# Editing a nanobody against mitochondrial glutaredoxin-2

Our target is mitochondrial glutaredoxin-2 from Brachycera.

Target sequence: MGSVVSQLPKASIVDMSSPQAVFVQNTLKQHKVVIFSKSSCPYCSMAKDQFKKLNVPYHVVELDQRNDCSDIQNVLGEMTGARTVPRCFIDGTFIGGGTDVKKMYETGALQKYFN

Starting nanobody, numbered sequentially along the chain: QVQLVETGGGLVQTGGSLRLSCKASGRILLNIIMGWFRQAPGKERDFVAKIQVFLGTTTYADSVKGRFTISRDNASNMVYLLMNNLKPEDTAVYYCAARLNQPYPFDEPSAYDYWGQGTQVTVSS

Modelled complex:
Amino acid sequence: MGSVVSQLPKASIVDMSSPQAVFVQNTLKQHKVVIFSKSSCPYCSMAKDQFKKLNVPYHVVELDQRNDCSDIQNVLGEMTGARTVPRCFIDGTFIGGGTDVKKMYETGALQKYFN
Amino acid sequence: QVQLVETGGGLVQTGGSLRLSCKASGRILLNIIMGWFRQAPGKERDFVAKIQVFLGTTTYADSVKGRFTISRDNASNMVYLLMNNLKPEDTAVYYCAARLNQPYPFDEPSAYDYWGQGTQVTVSS
């Protein structure tokens, strides 16, 4: 039986000039709220629900509907320390995953971005 | 962990220019915000400028707008503060700082997780 240990991503391998890095940059510049998501992910739905409750626009990138899903996740990994979804951004700043966004809503911190 | 080292401070005459540099090393995330604060004798650390590392978006304190420029070299993990038209009021220890995963949009010193040792800038009359 071959090894079942997956190789860890190498630090700093991501090409920051790649089309995927440029796509992430442009997306974050064009939208106040961005959620990098996968369409069936419960934590992604959790994050979306917080912005729905605030009645604010939020832009969703559904990574599982793209051919370059893994490349975008590599960029997000270099940006945030994890390739997991959701990766949520406000004003280009990473604010967390689904549970982080929910906690921010519950404490009132999330609302402060929209006064 | 992130380590920040400032260089480029010194003595300069009123109206002069200096460029401060901040080298970031360690495990650096691209979503990091890097910035400059300054502390005059007997005063609190005040926000000067920040840059969102990945996007390049910049923000300045009102007192330095039009005179100071923050910039970044992604290839070298350097952040710069170009200070033009310096005034005696700009005399302070300048600190490079970085933050990650902050829930607040405010730029108070308590929002920053990593700090350099500081570099003295003295602007003489």

Every structure and binding outcome we discuss comes from a model, and none is measured.

## 1. N101→M/P103→W

We begin with N101→M/P103→W, which is predicted to bind worse than the starting design. Both positions sit in the binder's CDR3 loop. Originally, N101 rests against F94 on a target strand, while P103 touches the target's M104 and hydrogen bonds through its backbone to the target's Y113. The mutant has no reliable placement on the target.

Both new side chains are larger, and losing proline also frees the backbone. Crowding or a looser loop could be responsible, but we cannot separate the edits. The starting design remains the current lead.

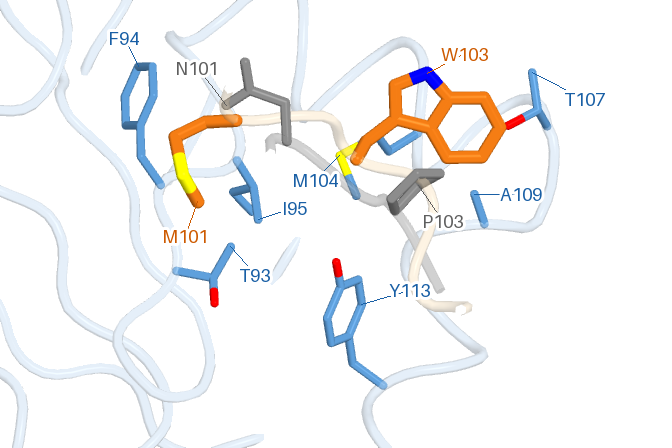
N101→M/P103→W near the target's F94, I95, M104 and Y113, with old side chains in gray, new ones in orange and target residues in blue. Here and below, any dashes link polar atoms that lie close in one sampled model; a bond that most other predictions lack is treated as absent in the text.

## 2. F54→N/N101→I

The mutant F54→N/N101→I shows a computed loss in affinity. In the current lead, F54 of CDR2 lies against the target's M16, V24, Q25 and M79, a largely hydrophobic patch that suits an aromatic ring. Asparagine is smaller and polar, while isoleucine at binder position 101 brings a branched hydrocarbon to the site beside the target's F94. The model finds no convincing complex, and either edit might be the cause. We keep neither.

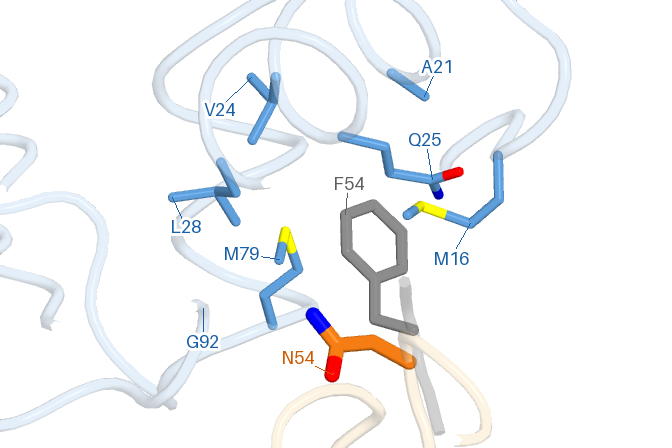
F54→N beside the target's M16, V24, Q25 and M79.

## 3. F54→N

With F54→N alone, the complex is likely looser than with the current lead. Again no dependable pose emerges, so this edit is enough to do harm by itself. The binder's backbone hydrogen bond to the target's Q25 could in principle survive the substitution, but a small amide cannot cover two methionines and a valine as a phenyl ring does. We infer that this hydrophobic cover matters, and F54 stays.

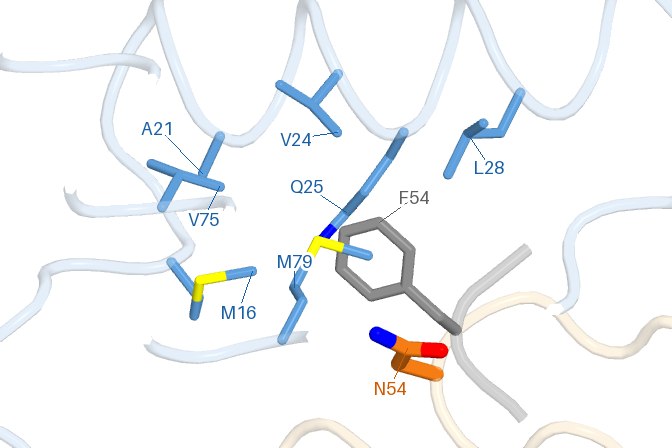
F54→N among the target's M16, A21, V24, Q25, L28 and M79.

## 4. I28→L/N31→I

Should we adopt I28→L/N31→I, the target is expected to be held more weakly. Here we are in CDR1. The binder's I28 has no lasting contact with the target, whereas N31 leans on the target's M79 and shares a backbone hydrogen bond with it. The mutant cannot be placed with confidence.

Isoleucine branches close to the backbone and has no polar group, so it may fit poorly where the chains meet so closely. Still, the edit at binder position 28 could contribute, and we drop both.

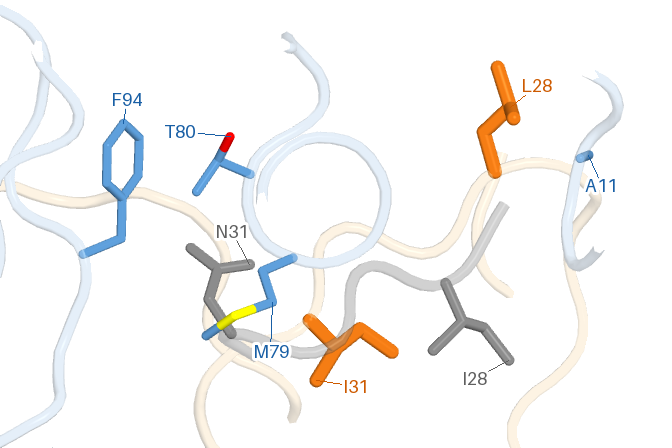
I28→L/N31→I laid onto the earlier design's pose, with the target's M79, T80 and F94.

## 5. L29→Y

As for L29→Y, predicted binding is about the same. The binder's L29, also in CDR1, touches the target's T80 at the end of a helix. Tyrosine keeps that contact and reaches the neighbouring G81 too. There seems to be room for a ring here, but touching more of the target brings no evident benefit. The current lead keeps its leucine.

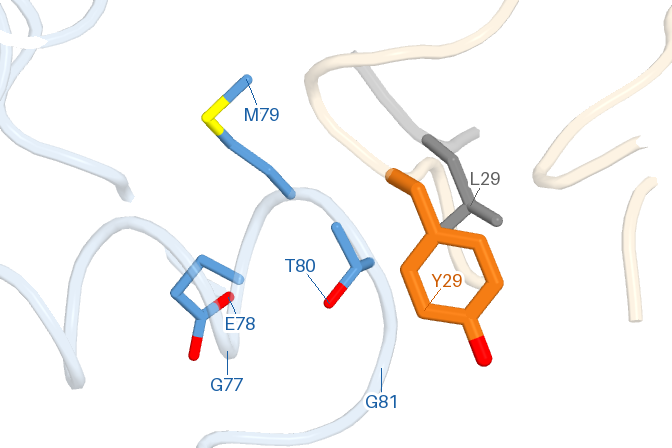
L29→Y next to the target's T80 and G81.

## 6. L55→F

When we apply L55→F, the modelled hold on the target weakens. L55 in CDR2 nestles against Q25, L28 and K29 of a target helix and G92 of a target loop, and its backbone hydrogen bonds to K29. With phenylalanine, the model no longer settles on a pose. Both side chains are hydrophobic, so shape is the likelier problem: a broad, flat ring may not fit where leucine does. L55 stays.

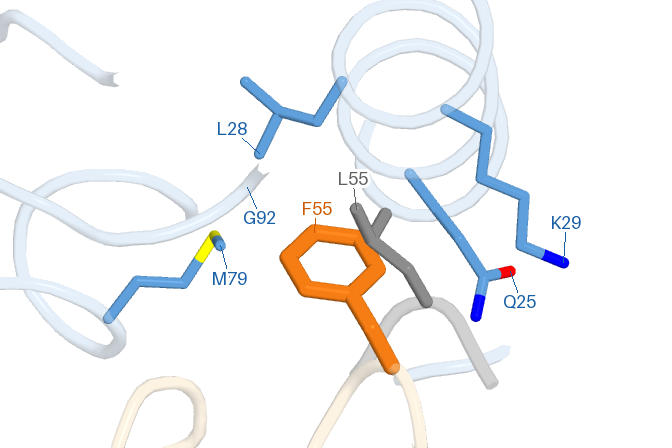
L55→F beside the target's Q25, L28, K29 and G92.

## 7. L100→Q/Y112→F

Against the current lead, L100→Q/Y112→F is predicted to bind better. One edit makes a CDR3 side chain polar, and the other removes a hydroxyl from the same loop. Neither position is in steady contact with the target, before or after.

What changes is that the binder's P103 now touches I95 on the target strand. Perhaps the loop sits a little differently, though the contacts do not tell us why, or which edit matters. We carry both forward in the current lead.

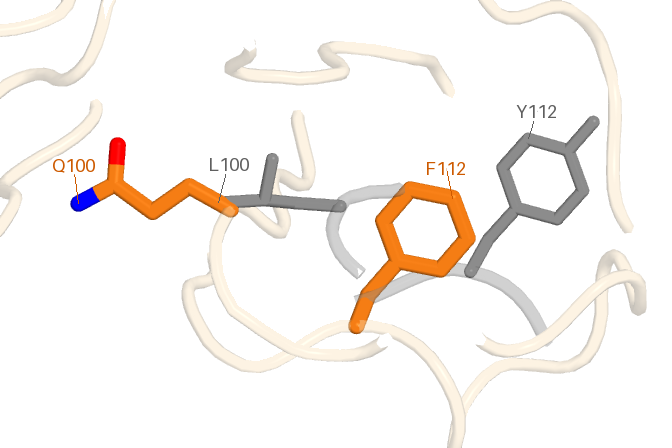
L100→Q/Y112→F, with no target residue close enough to be drawn.

## 8. F106→M

The mutant F106→M shows essentially no change in computed affinity. In the current lead, F106 of CDR3 lies against the target's K112, whose long side chain offers some hydrocarbon surface to a ring. Methionine does not maintain that contact, and the binder shifts its pose. The contact may be dispensable, or the shift may compensate for it. With nothing gained, we retain F106.

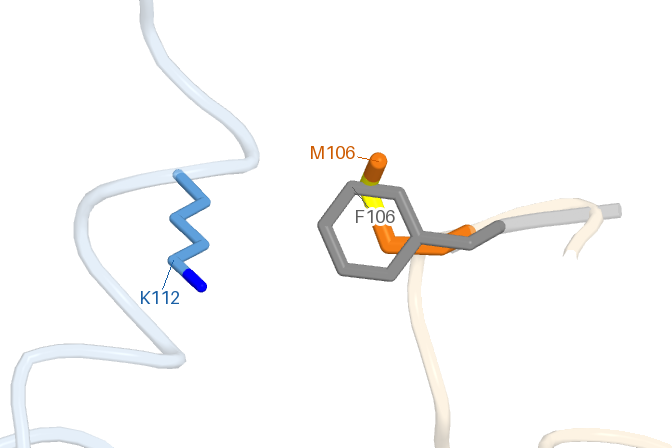
F106→M near the target's K112.

## 9. L30→E/L55→M

With L30→E/L55→M, the complex is likely far looser than with the current lead. The binder's L30, in CDR1, touches the target's E78 and M79 and forms a backbone-to-backbone hydrogen bond with E78. Glutamate brings a negative charge toward that acidic residue. Meanwhile, methionine replaces the branched L55 that fits against the target's Q25, L28, K29 and G92.

No credible pose remains. We may suspect charge repulsion, but this pair alone cannot establish it. Both edits are discarded.

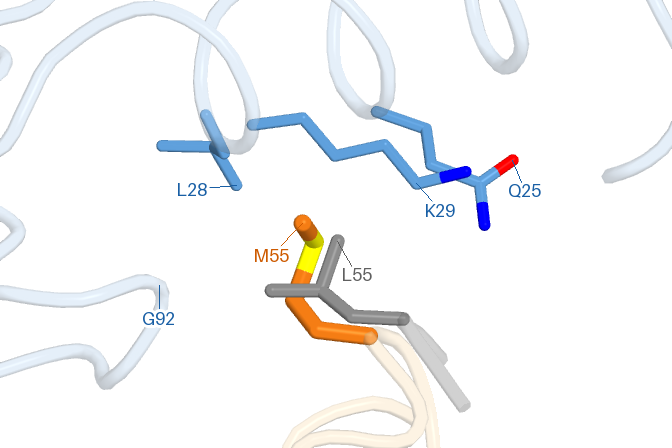
L55→M beside the target's Q25, L28, K29 and G92.

## 10. F54→T/L55→Q

Should we adopt F54→T/L55→Q, the target is expected to be held much more weakly. Together, these CDR2 residues cover a stretch running from the target's M16 and M79 across to L28 and G92. Both become polar, and the model cannot place the mutant reliably. Lost hydrophobic packing is a reasonable reading, consistent with F54→N, although we cannot divide the cost between the edits. The current lead stands.

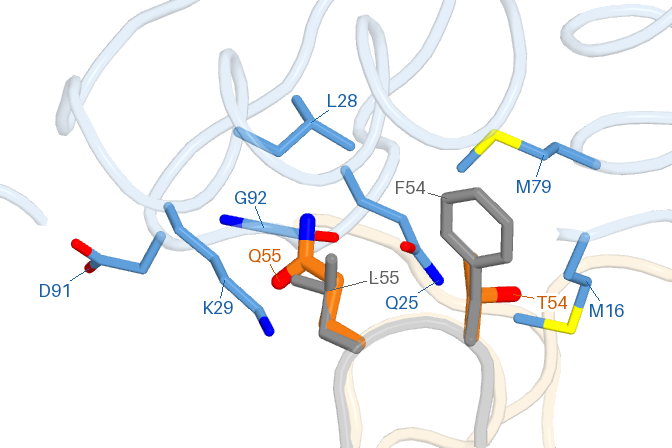
F54→T/L55→Q laid onto the earlier design's pose, with the target's M16, Q25, L28, K29, M79 and G92.

## 11. L30→E

As for L30→E by itself, predicted binding suffers badly. The current lead's contacts with the target's E78 and M79 give way to an uncertain pose, even with the binder's L55 intact. So glutamate alone suffices for a large loss, and the effect of L55→M remains unknown. A carboxylate here would probably face repulsion from E78 and give up water next to the nonpolar M79. We leave it out.

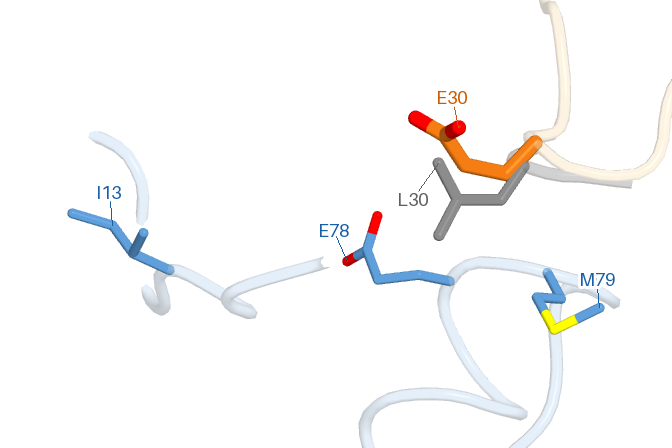
L30→E near the target's I13, E78 and M79.

## 12. G26→Y/N31→F

When we apply G26→Y/N31→F, the modelled hold on the target weakens sharply. G26, at the start of CDR1, makes no sustained target contact. In the current lead, the binder's N31 touches the target's M79 and hydrogen bonds to its backbone through the side chain. Phenylalanine cannot make that bond, and both edits add considerable bulk. The mutant has no trustworthy pose, either edit could account for that, and we keep neither.

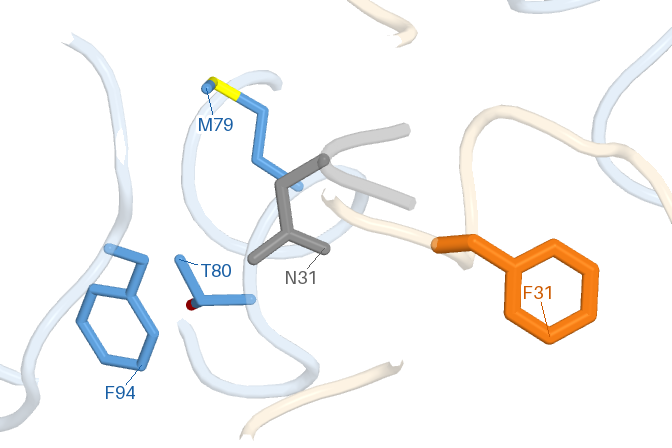
N31→F laid onto the earlier design's pose, with the target's M79, T80 and F94.

## 13. G26→S

Against the current lead, G26→S is predicted to bind far worse. The model loses its confident pose although the glycine has no steady target contact, so the contacts do not explain this result. Glycine allows backbone angles that other residues find costly, and CDR1 may need that freedom. This would fit the tyrosine mutant too, and it means we cannot pin that loss on N31→F. G26 stays.

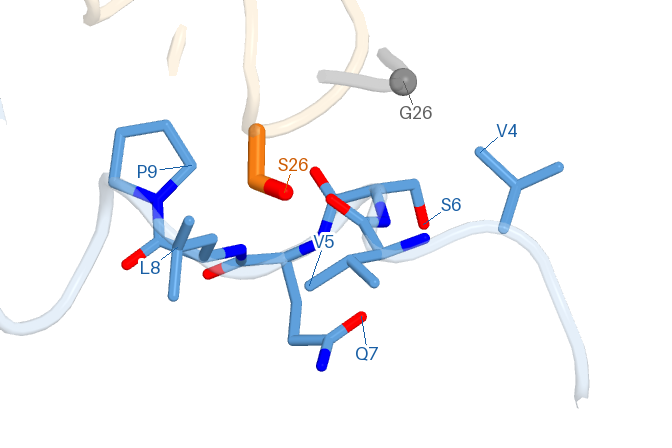
G26→S laid onto the earlier design's pose, with the target's V4 through P9.

## 14. L30→A

The mutant L30→A shows a computed gain in affinity. Alanine preserves the backbone hydrogen bond with the target's E78 and still touches M79, though it gives up leucine's packing against E78. The pose shifts, and the binder's F54 loses contact with the target's V24.

Why would less contact help? Plausibly the backbone bond is what counts here, and a small, uncharged side chain lets the loop settle more comfortably without the charge that glutamate brings. A30 joins the current lead.

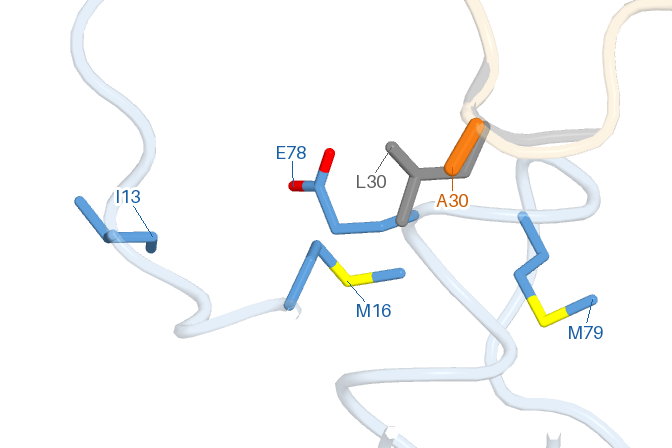
L30→A near the target's M16, E78 and M79.

## 15. Q52→L/Y104→N

With Q52→L/Y104→N, the complex is likely far tighter than with the current lead. In CDR2, Q52 only grazes the target's G92, whereas leucine lies against both G92 and T93. In CDR3, the binder's Y104 touches the target's M104 and A109; asparagine trades those contacts for a hydrogen bond from its own backbone to the target's Y113.

Other binder residues engage as well. I33 meets the target's T93, while N101 touches the target's F94 and hydrogen bonds to the backbone of T80. This suggests closer seating along the target strand, though neither edit can take the credit alone. We carry both forward.

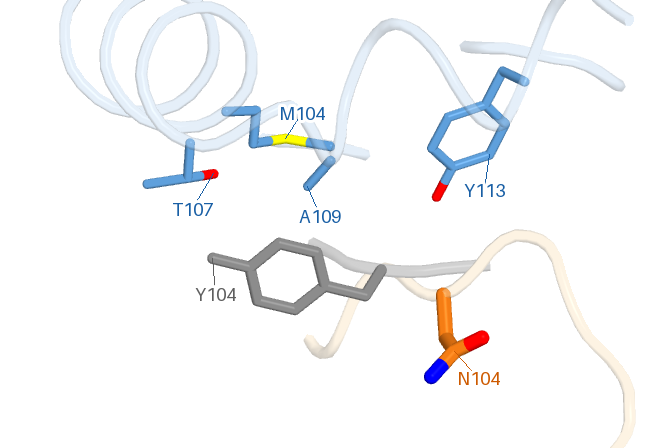
Y104→N near the target's M104, T107, A109 and Y113.

## 16. A30→D

Should we adopt A30→D, the target is expected to be held far more weakly. Alanine's contact with the target's M79 and its backbone bond with E78 give way to a complex the model cannot resolve. Aspartate is shorter than glutamate, yet both fare badly here, while uncharged leucine and alanine are accommodated. That points to negative charge beside E78 as the likely problem. We keep A30.

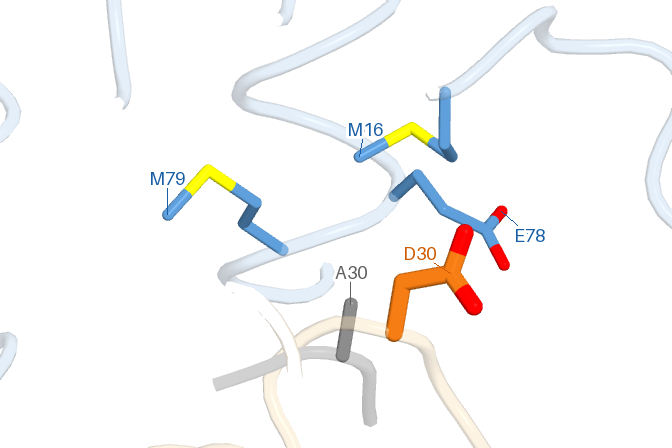
A30→D near the target's M16, E78 and M79.

## What this target asks of a binder

Our best design is mutant 15, which carries L30→A, Q52→L, L100→Q, Y104→N and Y112→F. It has a confidently modelled interface and is predicted to bind far better than the starting nanobody.

Final sequence: QVQLVETGGGLVQTGGSLRLSCKASGRILANIIMGWFRQAPGKERDFVAKILVFLGTTTYADSVKGRFTISRDNASNMVYLLMNNLKPEDTAVYYCAARQNQPNPFDEPSAFDYWGQGTQVTVSS

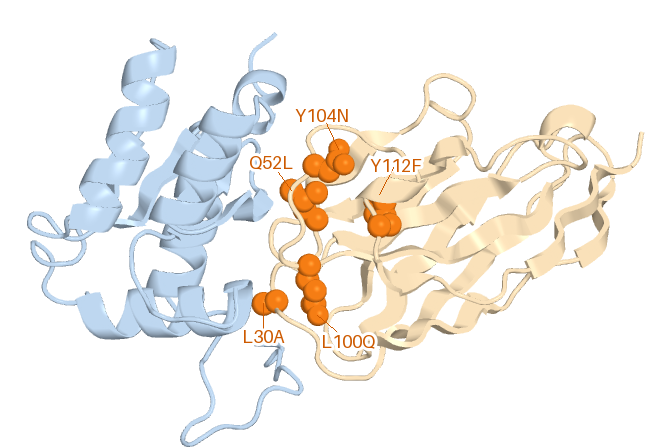
The final complex, with the target in pale blue, the binder in pale orange and side chains that differ from the start as orange spheres.

In CDR1, the predictions favor backbone hydrogen bonds from binder positions 30 and 31 to the target's E78 and M79. Position 30 does best small and uncharged. N31 also bonds through its side chain, though it is never edited alone. Position 29 accepts leucine or tyrosine.

In CDR2, they favor hydrophobic side chains of suitable shape: F54 against the target's M16, A21, Q25 and M79, and L55 against its Q25, L28 and G92. In CDR3, the binder's N101, P103, N104 and P105 span the target's F94, I95, M104, K112 and Y113. L52 with N104, and Q100 with F112, are supported only as pairs of binder residues.

Finally, the predictions favor keeping the binder's G26, and avoiding acidic residues at position 30, a small polar residue at 54 and a bulky ring at 55.